Researcher: The target is a PIN domain-containing protein from Streptosporangiaceae.

Target sequence: MSTGYVLDDLTLHELGRGDFTVVNVVAALDSHAVRISVPALALADAHRGLHADQIDAIHGMIHRLRQVRLEPLTTTEDVLRLSAVSAYLTERLDLAAAHTVATARHLDEPILTVNLKRWEPIQDLLPWTLDVVEITE

Starting binder: HFTPKQILLLPMIYSLFHKYIKKHGGATREELEALIRKSFKKFESKRISLELFDEHYDDFMEAVYAQLEADANN

This is the structural model for those sequences.
Amino acid sequence: MSTGYVLDDLTLHELGRGDFTVVNVVAALDSHAVRISVPALALADAHRGLHADQIDAIHGMIHRLRQVRLEPLTTTEDVLRLSAVSAYLTERLDLAAAHTVATARHLDEPILTVNLKRWEPIQDLLPWTLDVVEITE
Amino acid sequence: HFTPKQILLLPMIYSLFHKYIKKHGGATREELEALIRKSFKKFESKRISLELFDEHYDDFMEAVYAQLEADANN
């Protein structure tokens, strides 16, 4: 039973940029009590190219919005789930993608992305099917 | 009662309509509904079946229109 979505780094980056559609999607999901999971490594990667005030805005949303929840790496089990996925991503370390996949698999929730095509080569490396949903207008 | 996928659709449809209205200086409901039908292929690529969309269409459209009217009165 799926009760939420896992944001990838690309969507978090657009959220930090204040993209109208992405902001409205996050607000609508939160207001309807739909969980929004933020993998810590996806969040860290999303910071690249954002100004300090944009980073503060993302962190403020995580703090204020009840359904927007940081998924940390605080236990050895968290690390094992990440490493199990990252082992398949052999040609390039993409820990943001690996943490997003590990989080989505653990929670049994779809990945929410602004760019479905980014996930196509990653899907080719994995022995299971990713459930990925694209934000569009 | 909407599913998480249906709840995801509301802001995407709202964003589509908002941008169209801003570009064209307004729109009738008939024009906005024609816009969705032209955009159906794009929404279908998000793995939302036509039957599911039609089942909840009226509820989605009234929610979107209510949001647009609220924003216009700000």

Modeller: Every structure and effect here is predicted, and none rests on a binding measurement.

Researcher: The first candidate is I7L/Y14L. Binder Ile7 rests against target Leu29 and His32, and binder Tyr14 against target Phe20. What happens?

Modeller: Computed binding goes down sharply, with no reliable pose. Losing the ring beside Phe20 may matter, but the edits cannot be separated.

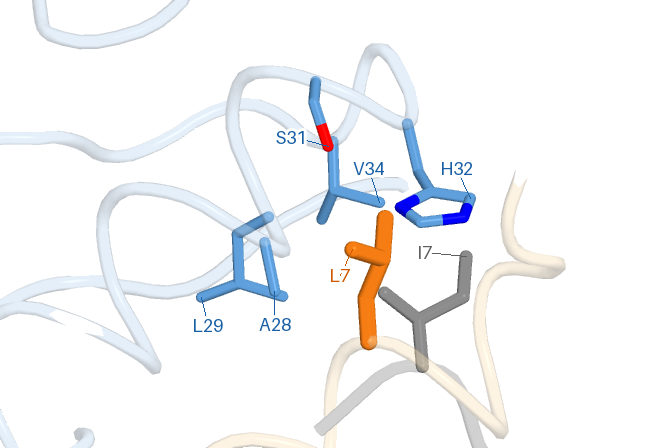
I7L overlaid on the earlier pose near target Leu29 and His32, with the old side chain gray, the new orange and target residues blue. Dashes in these pictures mark polar contacts in a single prediction; the description keeps to bonds found in a majority of the models.

Researcher: And K19R/K46N? Binder Lys19 and Lys46 form salt bridges with target Glu137 and Glu134, respectively.

Modeller: The pair is predicted to be very harmful, and the binder's placement becomes uncertain. Neutral asparagine cannot keep a salt bridge, which may contribute.

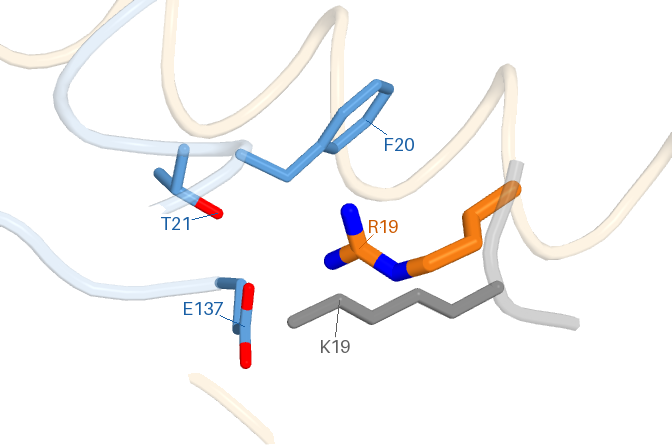
K19R overlaid on the earlier pose near target Glu137.

Researcher: What about I7V/S39R? Binder Ile7 touches target Leu29 and His32, while binder Ser39 has no stable contact.

Modeller: This is predicted to improve binding and becomes the best design so far. Valine keeps both neighbors and adds target Ala28, while arginine reaches target Thr136 and hydrogen-bonds to the Glu137 backbone. These gains apparently outweigh contacts lost by binder Lys19, Lys42 and Lys46.

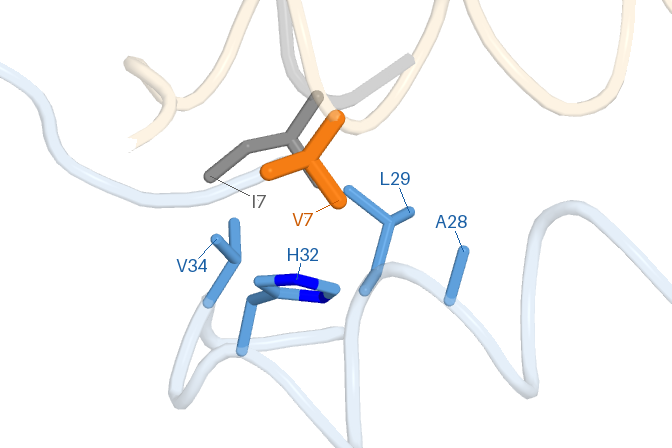
I7V beside target Ala28, Leu29 and His32.

Researcher: Next is P11A/M12I/K42D. The proline touches target Asn24, Val25 and Ala28, the methionine meets target Ile135 and Thr136, and the lysine grazes target Val132.

Modeller: Computed binding goes up greatly, and all three edits are kept. Alanine retains Asn24 and Val25, adding a hydrogen bond from its backbone to Asn24. Isoleucine meets target Ile135 and Glu137, aspartate makes no lasting contact, and binder Leu8 also reaches Ile135. Removing proline may steady the first helix, though no edit can take sole credit.

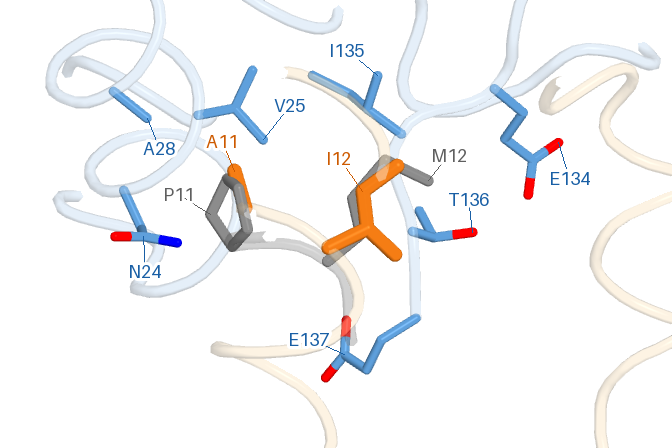
P11A/M12I near target Asn24, Val25 and Ile135.

Researcher: How does K5Y/I12F/R47W fare? Binder Lys5 brushes target Tyr5, binder Ile12 contacts target Ile135, and binder Arg47 contacts target Leu116.

Modeller: The predicted effect is strongly negative, with no dependable pose. Phenylalanine may be too bulky beside Ile135.

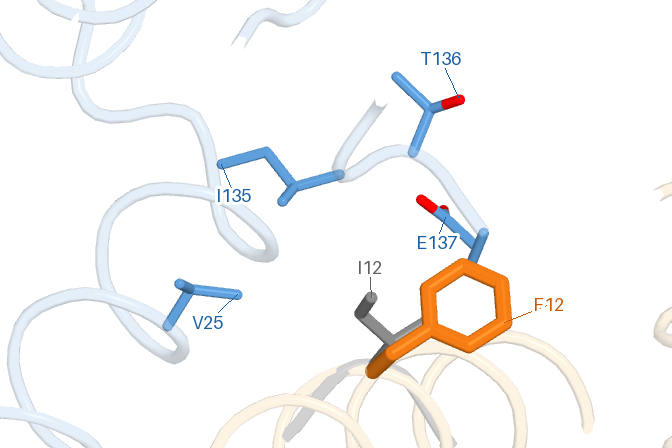
I12F overlaid on the earlier pose near target Val25 and Ile135.

Researcher: And P4A/I12F? Binder Pro4 sits against target Tyr5 and Val34, and the isoleucine against target Ile135 and Glu137.

Modeller: It is computed to be highly unfavorable, again without a trustworthy pose. Suspicion of phenylalanine grows, although it never appears alone.

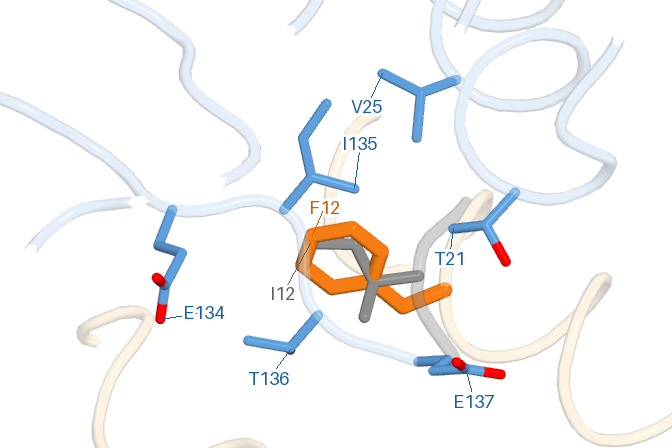
I12F near target Val25, Ile135 and Glu137.

Researcher: Consider L8V/Y14V/R39Y. Binder Leu8 nestles among target Tyr5, Val25, Leu112 and Ile135. The binder's tyrosine covers target Phe20 and Asn24, and its arginine bonds to the target's Glu137 backbone.

Modeller: Computed binding drops steeply, and no clear complex emerges. The smaller valines may leave hydrophobic surface uncovered.

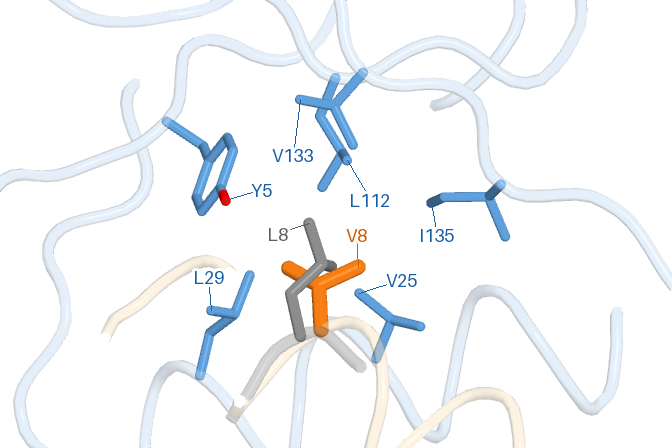
L8V among target Tyr5, Val25 and Leu112.

Researcher: What of I13M/Y14F? Binder Ile13 has no regular target partner, while binder Tyr14 touches target Phe20 and Asn24.

Modeller: The pair is predicted to be helpful, giving a new best design so far. Phenylalanine keeps both contacts, and methionine gains none. Binder Arg39 now bonds to the target's Glu134 backbone and binder Gln67 reaches Phe20, although binder Leu8 and Ala11 lose some packing. A less polar ring may suit this patch, or methionine may adjust the fold.

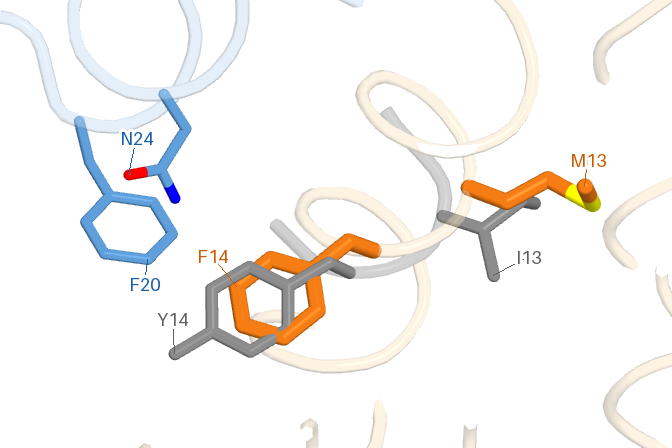
I13M/Y14F with target Phe20 and Asn24.

Researcher: Next comes A11F/K19Q. Binder Ala11 lies against target Val25, and binder Lys19 only skims target Glu137.

Modeller: This is predicted to impair binding severely, leaving the pose unresolved. There is probably too little room for a ring against the target helix.

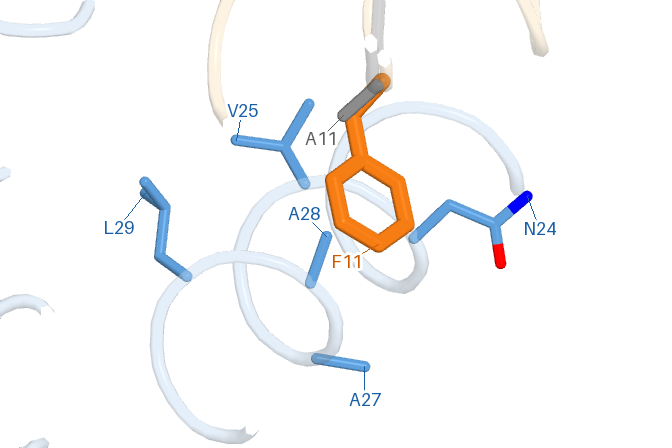
A11F overlaid on the earlier pose near target Asn24, Val25 and Ala28.

Researcher: And F2H/R39E? Binder Phe2 grazes target His32, and binder Arg39 bonds to the target's Glu134 backbone.

Modeller: Computed binding goes far down. Histidine has no stable contact, glutamate hydrogen-bonds to target Thr136, and binder Pro4 loses its backbone bond to target Tyr5. Negative charge may be unwelcome near target Glu134 and Glu137.

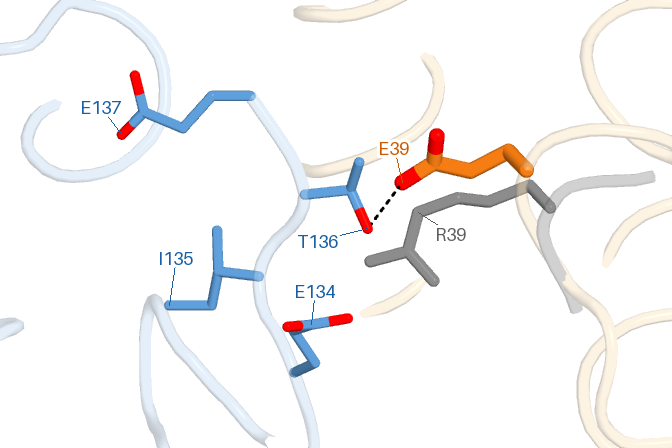
R39E near target Glu134, Thr136 and Glu137.

Researcher: What does H18Y/Q67K do? Binder His18 and Gln67 both touch target Phe20.

Modeller: It is predicted to be harmless but no real gain, so it is not kept. Both replacements still touch Phe20, suggesting some tolerance here.

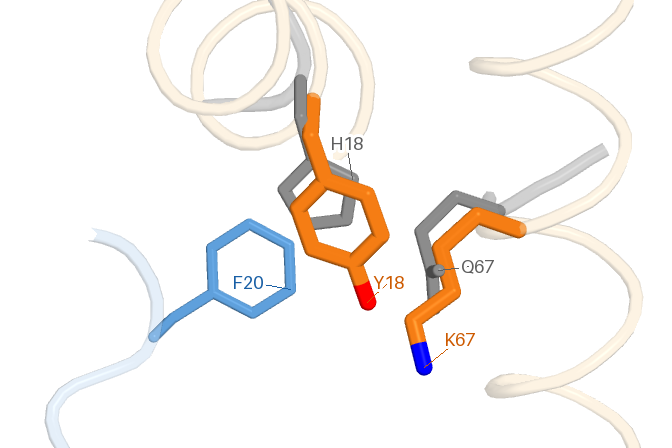
H18Y/Q67K around target Phe20.

Researcher: Then H18F/R39S? The histidine contacts target Phe20, and the arginine the target's Glu134 backbone.

Modeller: The predicted effect is negative. The new ring keeps Phe20, but binder Phe14 and Gln67 lose it. Serine's backbone bonds to target Thr136, while binder Pro4 loses its hydrogen bond. Serine may be too short to replace arginine's link.

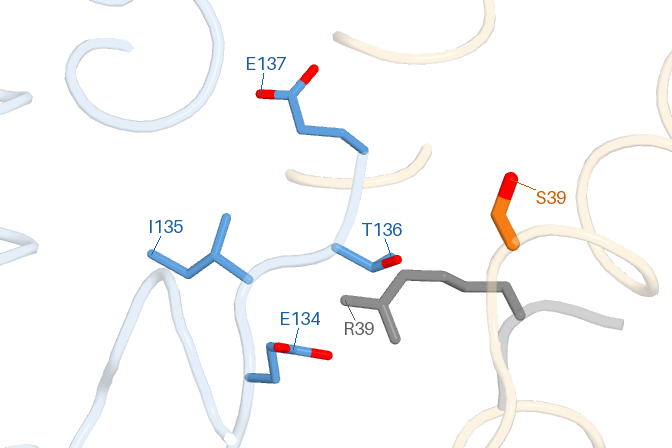
R39S near target Glu134 and Thr136.

Researcher: How about K5Y/L8E/R39K? Binder Lys5 makes a backbone bond to target Tyr5, binder Leu8 touches target Tyr5 and Leu112, and the arginine bonds to target Glu134.

Modeller: This is computed to be very unfavorable, with no credible pose. Placing glutamate in a hydrophobic patch is a plausible cause.

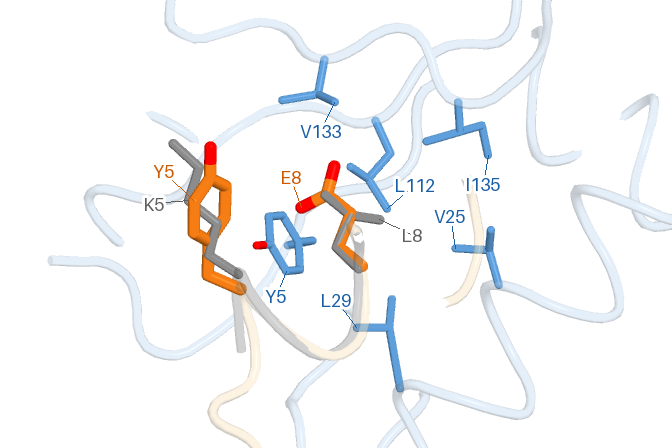
K5Y/L8E overlaid on the earlier pose near target Tyr5 and Leu112.

Researcher: And I12L/S15R? Binder Ile12 meets target Ile135, while binder Ser15 touches target Phe20 and hydrogen-bonds to target Thr21.

Modeller: Computed binding falls sharply. The replacements keep those contacts, but binder His18 and Gln67 leave Phe20, and binder Pro4's hydrogen bond disappears. Arginine's bulk may shift the helix.

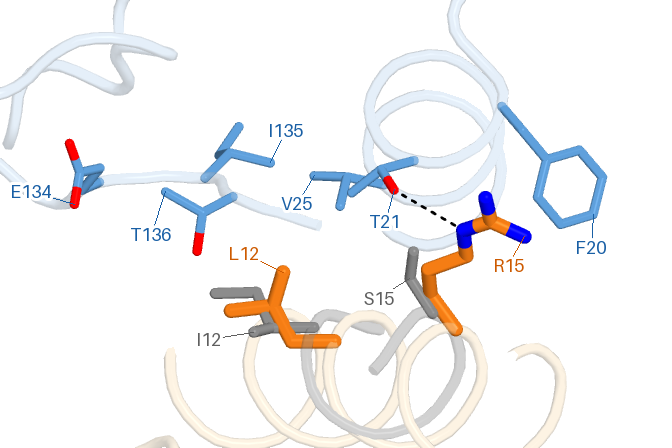
I12L/S15R near target Phe20, Thr21 and Ile135.

Researcher: Take I12M/S15V/R39S. The current residues engage target Ile135, target Phe20 and Thr21, and target Glu134, respectively.

Modeller: It is predicted to be very harmful. Methionine and valine keep the packing, but valine cannot hydrogen-bond to Thr21, and serine only brushes target Thr136. Binder Phe14 and Gln67 lose Phe20, and binder Pro4 loses its bond. The missing polar links may loosen the whole interface.

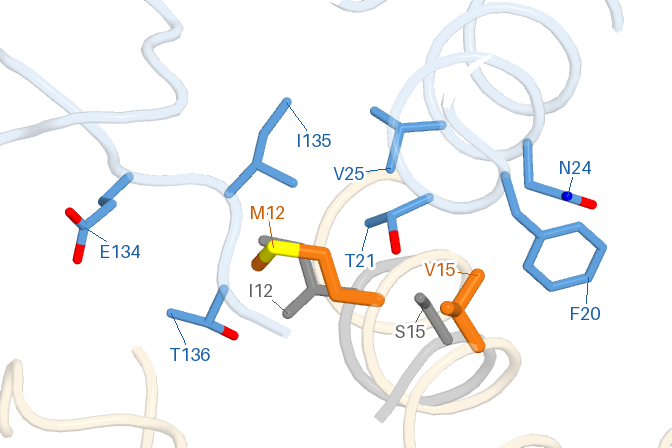
I12M/S15V near target Phe20, Thr21 and Ile135.

Researcher: What about F2Y/P4W/Q67M? The phenylalanine skims target His32, the proline bonds to target Tyr5 and touches target Val34, and the glutamine meets target Phe20.

Modeller: The predicted effect is strongly negative, and the placement is unreliable. Tryptophan may not fit where compact proline approaches the target strand.

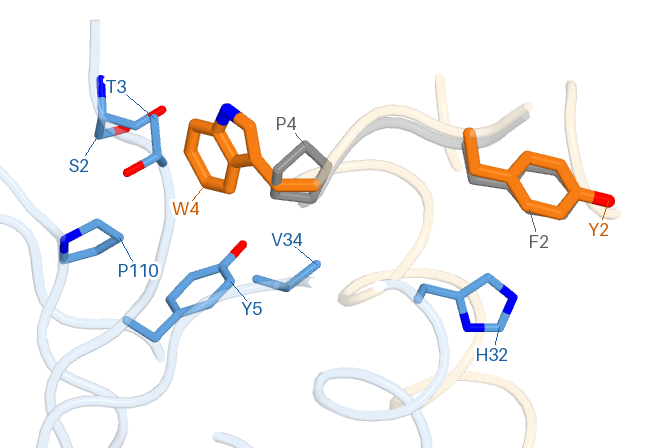
F2Y/P4W near target Tyr5, His32 and Val34.

Researcher: And V7I/K19Q? Binder Val7 contacts target Ala28, Leu29 and His32, while binder Lys19 hardly reaches target Glu137.

Modeller: The pair is predicted to impair binding greatly. Isoleucine keeps the same neighbors, glutamine bonds to target Thr21, and binder Gln67 loses target Phe20. These contacts do not explain so large a drop.

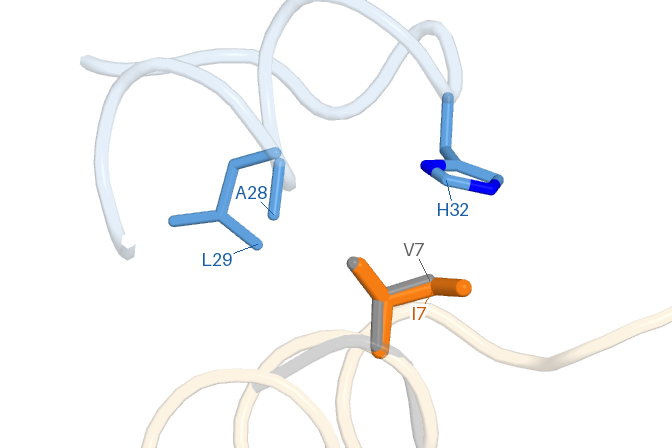
V7I beside target Ala28, Leu29 and His32.

Researcher: How does V7A/I12T fare? The valine sits against target Ala28, Leu29 and His32, and the isoleucine against target Ile135.

Modeller: Computed binding goes down steeply, with no convincing pose. Both edits remove hydrophobic bulk, probably weakening the packing.

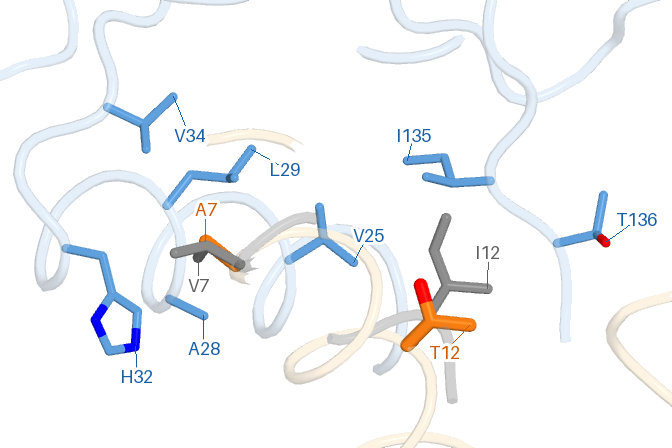
V7A/I12T near target Leu29, His32 and Ile135.

Researcher: Which design is best overall?

Modeller: The one carrying I7V/P11A/M12I/I13M/Y14F/S39R/K42D. Its predicted binding is far better than the start's, and its interface is modelled with confidence.

Final binder: HFTPKQVLLLAIMFSLFHKYIKKHGGATREELEALIRKRFKDFESKRISLELFDEHYDDFMEAVYAQLEADANN

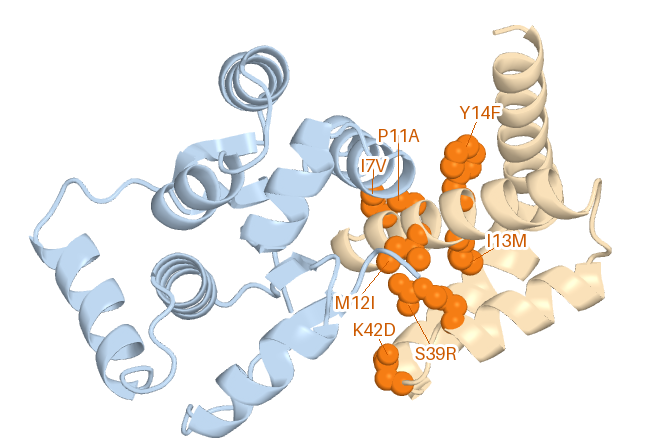
The final complex, with the target pale blue, the binder pale orange and changed side chains as orange spheres.

Researcher: What does this target want from a binder?

Modeller: The predictions favor a closely fitting, largely hydrophobic first helix. Binder Pro4 and Lys5 make backbone hydrogen bonds to target Tyr5. Aliphatic side chains follow: binder Val7 against target Ala28, Leu29 and His32, binder Leu8 against target Tyr5 and Leu112, small binder Ala11 against target Val25, and binder Ile12 against target Ile135.

Binder Phe14, Ser15, His18 and Gln67 surround target Phe20, with a ring favored at 14 and a small hydrogen-bonding residue at 15 for target Thr21. Binder Arg39 offers a long, positive side chain to the target's acidic end.

On the binder, the predictions discourage bulk at 4, 11 and 15, a ring or polar residue at 12, negative charge at 8 or 39, and loss of the ring at 14. Since every candidate combines edits, each preference remains an inference.